User: The target is ClpS, the ATP-dependent Clp protease adapter protein of Helicobacter pylori.

Target sequence: MKMHQIPTPTMSQVIMLNDSITTAEFMVSALRDFFDKPLEEAQKLMLSIHRDGDGVCGVYPYEIAIYKAVCVRDKARARFPLRLMVQEVK

Starting minibinder: MSRLERMAERLLEVANGGPEEYSVEELREIIREAEETMAEEGPSPDEPINARLDDLELDVQITARFAAELLANAREALREAEAQ

Backbone model:
């Protein structure tokens, strides 16, 4: 990984957006697998995302945030239109 | 799509894909356009800039300050490529 190409540590948050197609089960599994959420926290966050339209999955250095978001998109590809955003934290 | 957004997309593509994947000429053009954009638009450092990274299927939002840091990194990469 070529860390010196990106200013570090620039912190970014990964935001998961709600949609009408992605299943709750998939969202919970992604939160557990890629964002290290215990099951109960993943379920609460999933419900919050459903209720509020989006939610913060975690805060990481930019390159890590991008990596995690890509991992989720790779798992979702072809099945679900789940959108994620990587947003710099001020 | 705004000029700032186009700039941010290009700079993020260079940073995420690696500047070594670009020719010296490509890096020069990207840097020149980014410098002109920053100078003409004059964004505040905290101004949010949206980008869409289609190859990653991701939306990204950075500040103009972060974009300036990406630009500086691209300039360093160009300097290294020219010095070989």

Every structure and binding effect discussed here is computed rather than measured.

What does E69R+L70I do in the binder's third helix? Glu69 grazes target Thr10, and Leu70 has no lasting target contact.

Model: This variant is superior by the score and becomes the working design. Arg69 hydrogen-bonds to target Thr10, perhaps helped by its longer reach, while Ile70 finds no steady partner. Their contributions cannot be separated.

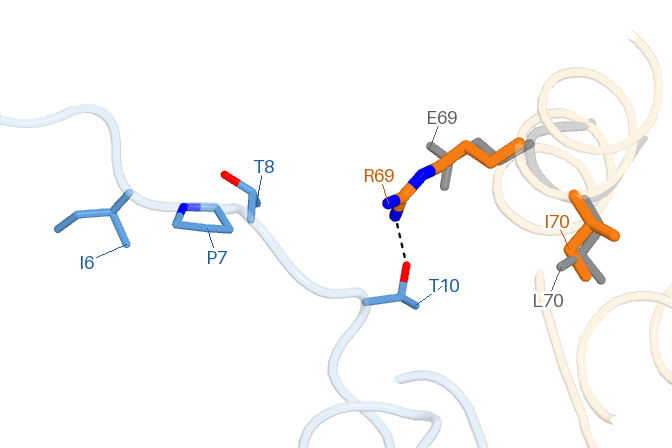
E69R+L70I beside target Ile6, Pro7, Thr8 and Thr10, with old side chains gray, new ones orange and target residues blue. Only one of the repeated predictions is pictured each time, with dashes for its possible hydrogen bonds; the text goes by what most predictions agree on, which may be fewer bonds.

User: What about T37L+E57G? Binder Thr37, in helix 2, has no steady contact; Glu57, in strand 2, forms salt bridges with target Arg73 and Arg77.

Model: By the score it is inferior to the working design. Leu37 makes no lasting contact, and Gly57 offers only a backbone hydrogen bond to target Arg73. Removing the negative charge beside two arginines probably hurts.

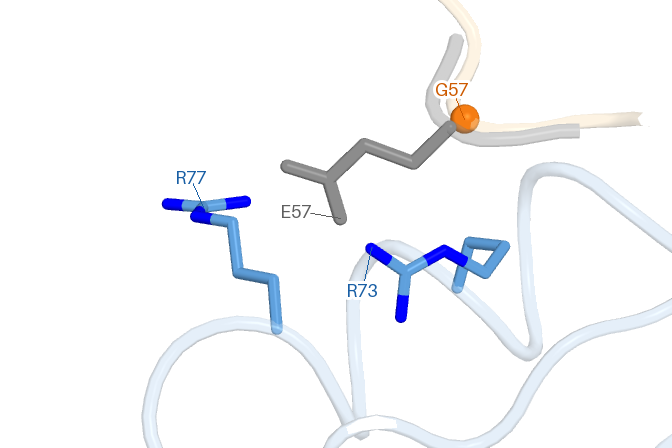
E57G with target Arg73 and Arg77.

User: And D59L+I62K, in strand 2? Binder Asp59 salt-bridges to target Arg83, rests against Met85 and pairs backbones with Val86. Binder Ile62 brushes target Glu88.

Model: It is far inferior, and the binder cannot be placed with confidence. Losing the salt bridge may matter, as may losing isoleucine, whose branched side chain favors strands.

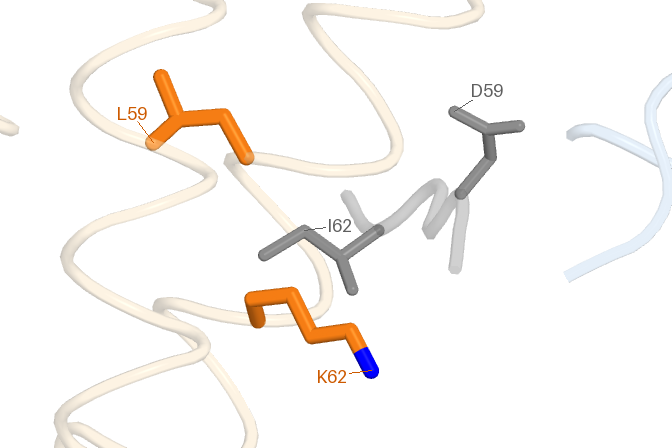
D59L+I62K, with the old binder overlaid on the new pose and no target residue near enough to draw.

User: How does V60Y+I62R fare? On that strand, Val60 lightly touches target Tyr62, Ile66 and Val86, and binder Ile62 grazes target Glu88.

Model: The score rates it far inferior. No reliable pose emerges, so crowding by the larger tyrosine is only a guess.

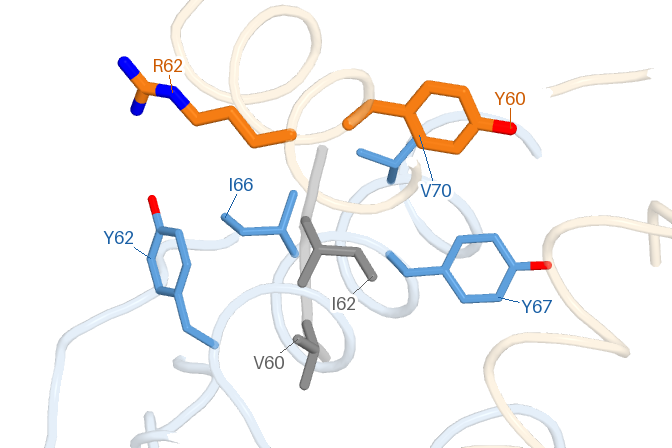
V60Y+I62R, the old binder overlaid on the new pose, with target Tyr62, Ile66, Tyr67 and Val70.

User: I62H+R69Y replaces the same isoleucine and the arginine bonded to target Thr10. What follows?

Model: This variant is far inferior by the score. Its placement is uncertain, leaving no trustworthy contacts to explain why.

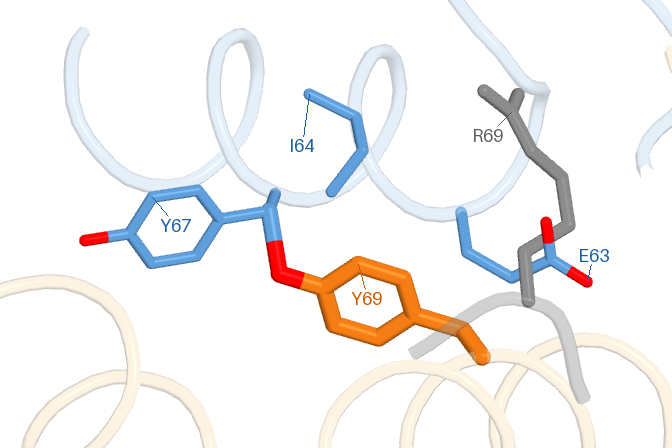
R69Y, the old binder overlaid on the new pose, with target Glu63, Ile64 and Tyr67.

User: What of D59Y+F66W? Asp59 pairs with target Arg83, while binder Phe66, in helix 3, lies against target Thr10, Tyr62 and Glu88.

Model: It comes out inferior, and the pose shifts. Tyr59 keeps the backbone pairing and leans on target Arg83 and Met85. Trp66 bonds to the backbone of target Pro7 and meets Thr8, Pro9 and Tyr62. The missing salt bridge or the added bulk could be responsible.

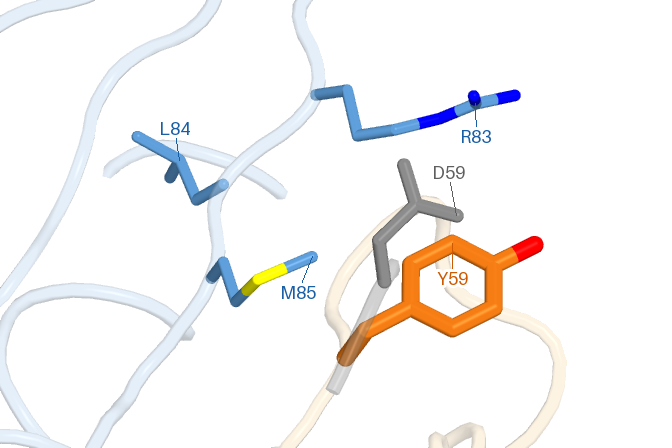
D59Y with target Arg83, Leu84 and Met85.

User: And R52Y+F66T? Binder Arg52, in strand 1, sits near target Arg83; binder Phe66 touches target Thr10, Tyr62 and Glu88.

Model: Superior by the score, this becomes the working design. Tyr52 only skims target Arg83, and Thr66 hydrogen-bonds to target Glu88. Binder Ile70 also settles against target Ile6. Relief of repulsion between the arginines and the new hydroxyl bond may both help.

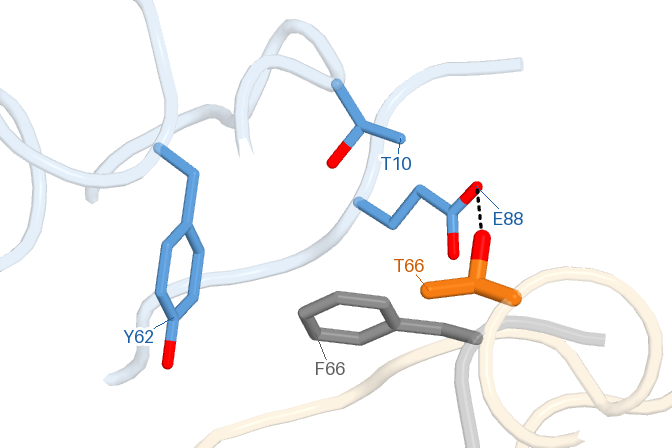
F66T with target Thr10, Tyr62 and Glu88.

User: What does L12W+R69Y do? Leu12, in the binder's first helix, grazes target Tyr62, and Arg69 now just brushes target Pro7.

Model: It is far inferior, with no dependable pose. Both variants containing R69Y fare badly, though neither isolates it.

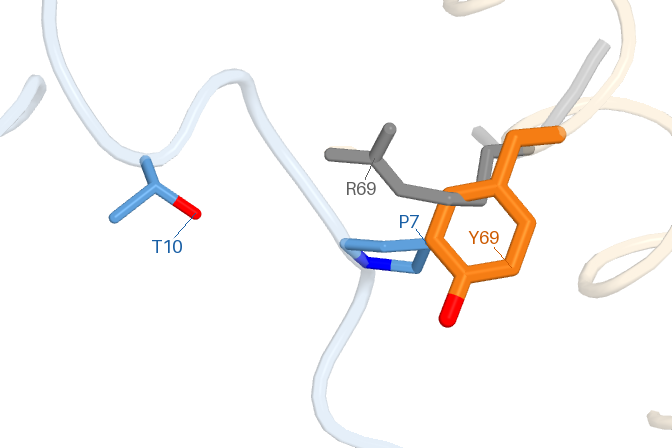
R69Y with target Pro7 and Thr10.

User: How about Y52Q+L58G? Tyr52 skims target Arg83, and Leu58, in strand 2, nestles against target Ala69 and Leu84.

Model: By the score this is far inferior, and the binder's position is unresolved. Glycine removes a hydrophobic side chain and loosens the backbone, a plausible cause, although Gln52 may contribute.

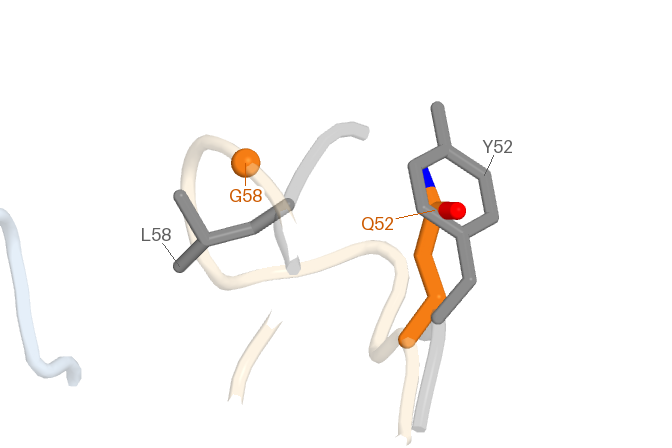
Y52Q+L58G, with the old binder overlaid on the new pose and no target residue near enough to draw.

User: And E20N+E57Q? Binder loop residue Glu20 lightly touches target Lys2 and His4; Glu57 salt-bridges to target Arg73 and Arg77.

Model: The variant is inferior. Asn20 has no steady partner, and Gln57 hydrogen-bonds to target Arg73. A neutral amide apparently substitutes poorly for the charge, consistent with the glycine result.

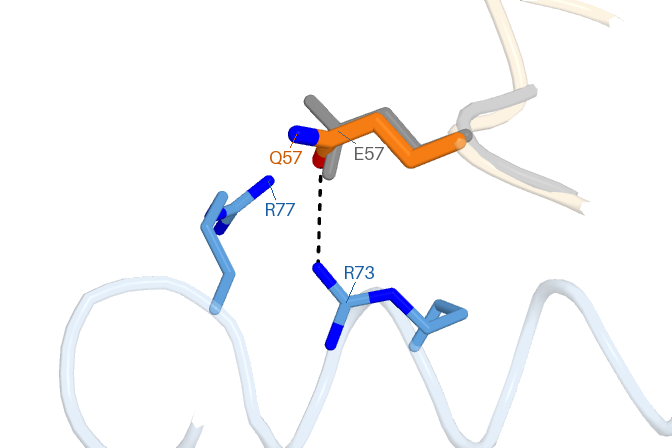
E57Q with target Arg73 and Arg77.

User: E20F+Q61N changes that loop position and strand 2, where Gln61 pairs backbones with target Val86 and Glu88 and hydrogen-bonds to Gln87. What happens?

Model: The score is about level, so the working design stays. Phe20 makes no lasting contact. Asn61 loses the bond to target Gln87 but still touches it and keeps the backbone pairing, suggesting that bond is dispensable.

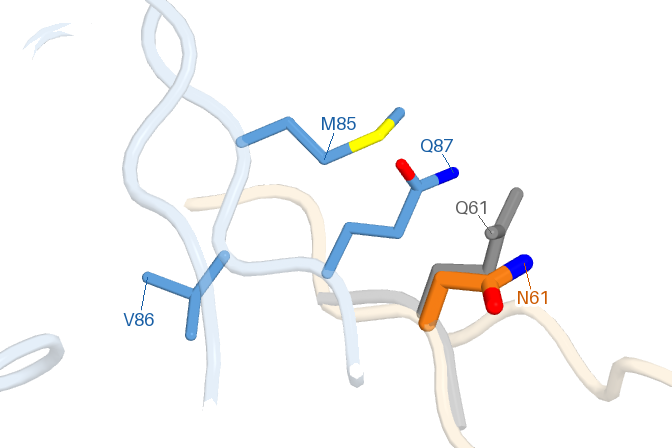
Q61N with target Met85, Val86 and Gln87.

User: What about D59E+Q61R, at the strand positions facing target Arg83 and Gln87?

Model: It is inferior by the score. Glu59 keeps the salt bridge and Arg61 retains glutamine's contacts. A backbone bond to target Leu84 disappears, as does helix 3 packing against target Ile6 and Pro7, but the contacts offer no clear cause.

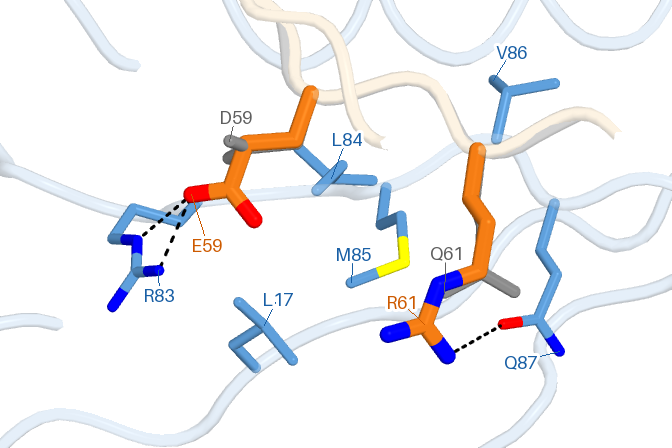
D59E+Q61R with target Leu17 and Arg83 through Gln87.

User: And A15Y+N73M? Ala15, in helix 1, touches target Ile6; Asn73, in helix 3, touches target Ile6 and Pro7.

Model: The score rates it superior, and both replacements join the working design. Tyr15 lies against target Gln5, Ile6 and Tyr62, hydrogen-bonding to Glu63 and the Ile6 backbone. Met73 meets target His4. Tyrosine's ring and hydroxyl plausibly bridge the target's N-terminal loop and helix, though methionine may share the credit.

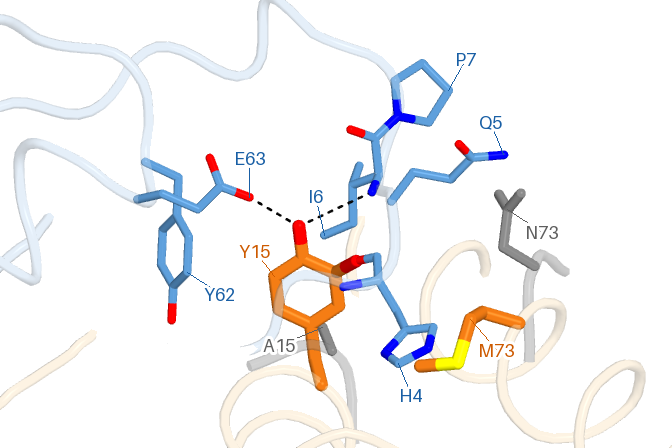
A15Y+N73M with target His4 through Pro7, Tyr62 and Glu63.

User: How does P19K+Q61H compare? Binder loop residue Pro19 rests on target His4, and Gln61 bonds to target Val86, Gln87 and Glu88.

Model: It proves inferior. His61 keeps those bonds, but Lys19 has no steady contact, the pose shifts, and binder Tyr15 stops packing against target Ile6. The cost may lie around the target's N-terminus.

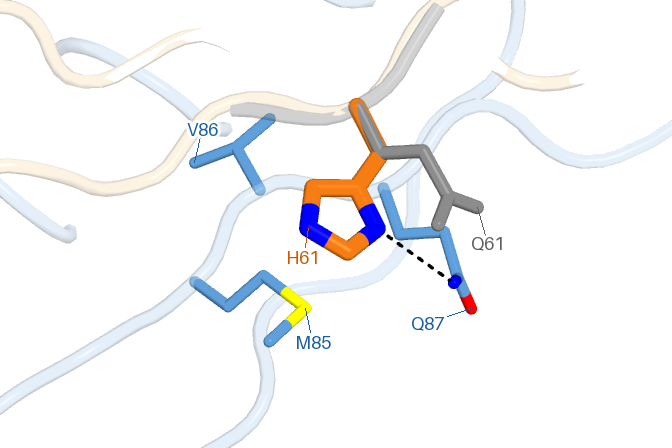
Q61H with target Met85, Val86 and Gln87.

User: What of Y15F+I62F? Tyr15 engages target Gln5, Ile6, Tyr62 and Glu63; binder Ile62 grazes target Glu88.

Model: This is far inferior by the score. Phe15 moves to target Met3 and His4, Phe62 presses on target Glu88, and binder Asn16 loses its bond to target Tyr62. The missing hydroxyl may matter, but every variant replacing Ile62 also fares badly.

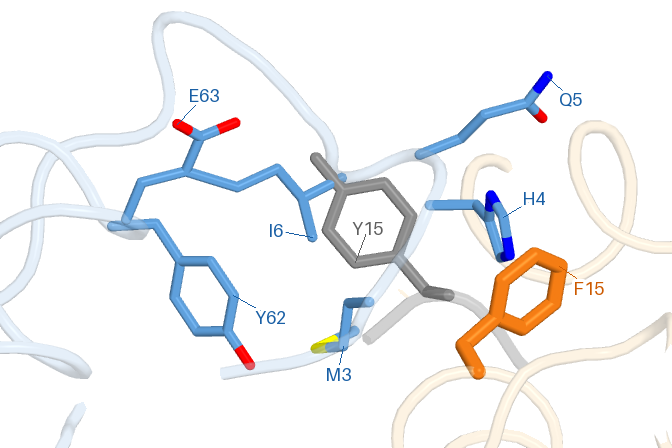
Y15F with target Met3 through Ile6, Tyr62 and Glu63.

User: And N16F+E20N? Asn16, in helix 1, hydrogen-bonds to target Tyr62, and Glu20 now bonds to target His4.

Model: The result is far inferior. Phe16 lies against target Tyr62 and Ile66, and Asn20 bonds to the backbone of target Met1. Binder Tyr15 loses its packing against target Ile6 and Tyr62, so the new ring may displace its neighbor as well as cost a hydrogen bond.

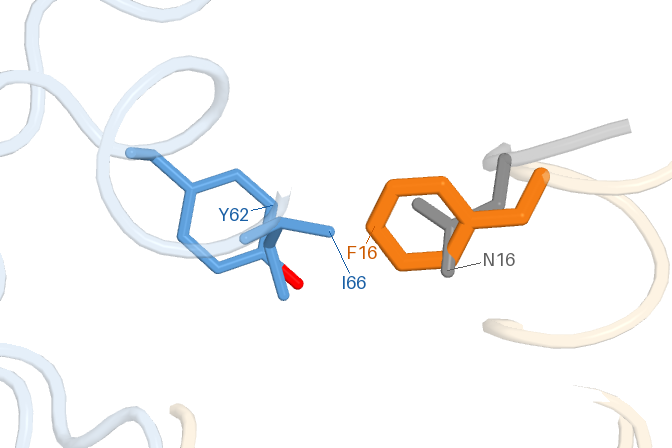
N16F with target Tyr62 and Ile66.

User: Which design is best overall?

Model: The working design, carrying A15Y+R52Y+F66T+E69R+L70I+N73M. It is far superior to the start by the score, with a confidently predicted interface.

Its sequence: MSRLERMAERLLEVYNGGPEEYSVEELREIIREAEETMAEEGPSPDEPINAYLDDLELDVQITARTAARILAMAREALREAEAQ

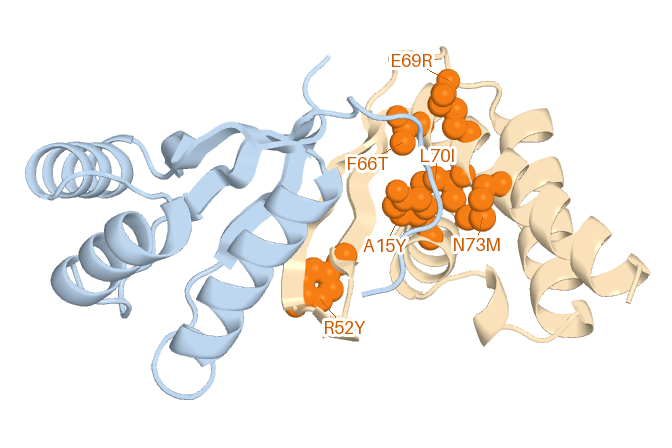
The final complex, target pale blue and binder pale orange, with side chains that differ from the start as orange spheres.

User: What does this target want from a binder?

Model: The predictions favor a strand whose positions 59, 61 and 63 hydrogen-bond along target Leu84 to Glu88. It carries acidic Glu57 and Asp59 for target Arg73, Arg77 and Arg83, and hydrophobic Leu56 and Leu58 for target Val70, Ala69 and Leu84. Small hydroxyl side chains at binder positions 63 and 66 suit target Glu88, and a neutral residue seems preferable at 52. Binder Tyr15 and Asn16 supply hydrogen bonds to target Glu63 and Tyr62, while binder Pro19, Glu20, Ile70 and Met73 meet the target's N-terminal loop.

The predictions disfavor neutralizing binder positions 57 or 59, stripping Leu58, replacing Ile62, or putting phenylalanine at 15 or 16 or large aromatics at 12, 60 or 69. Since replacements come in pairs, each single-position preference remains an inference.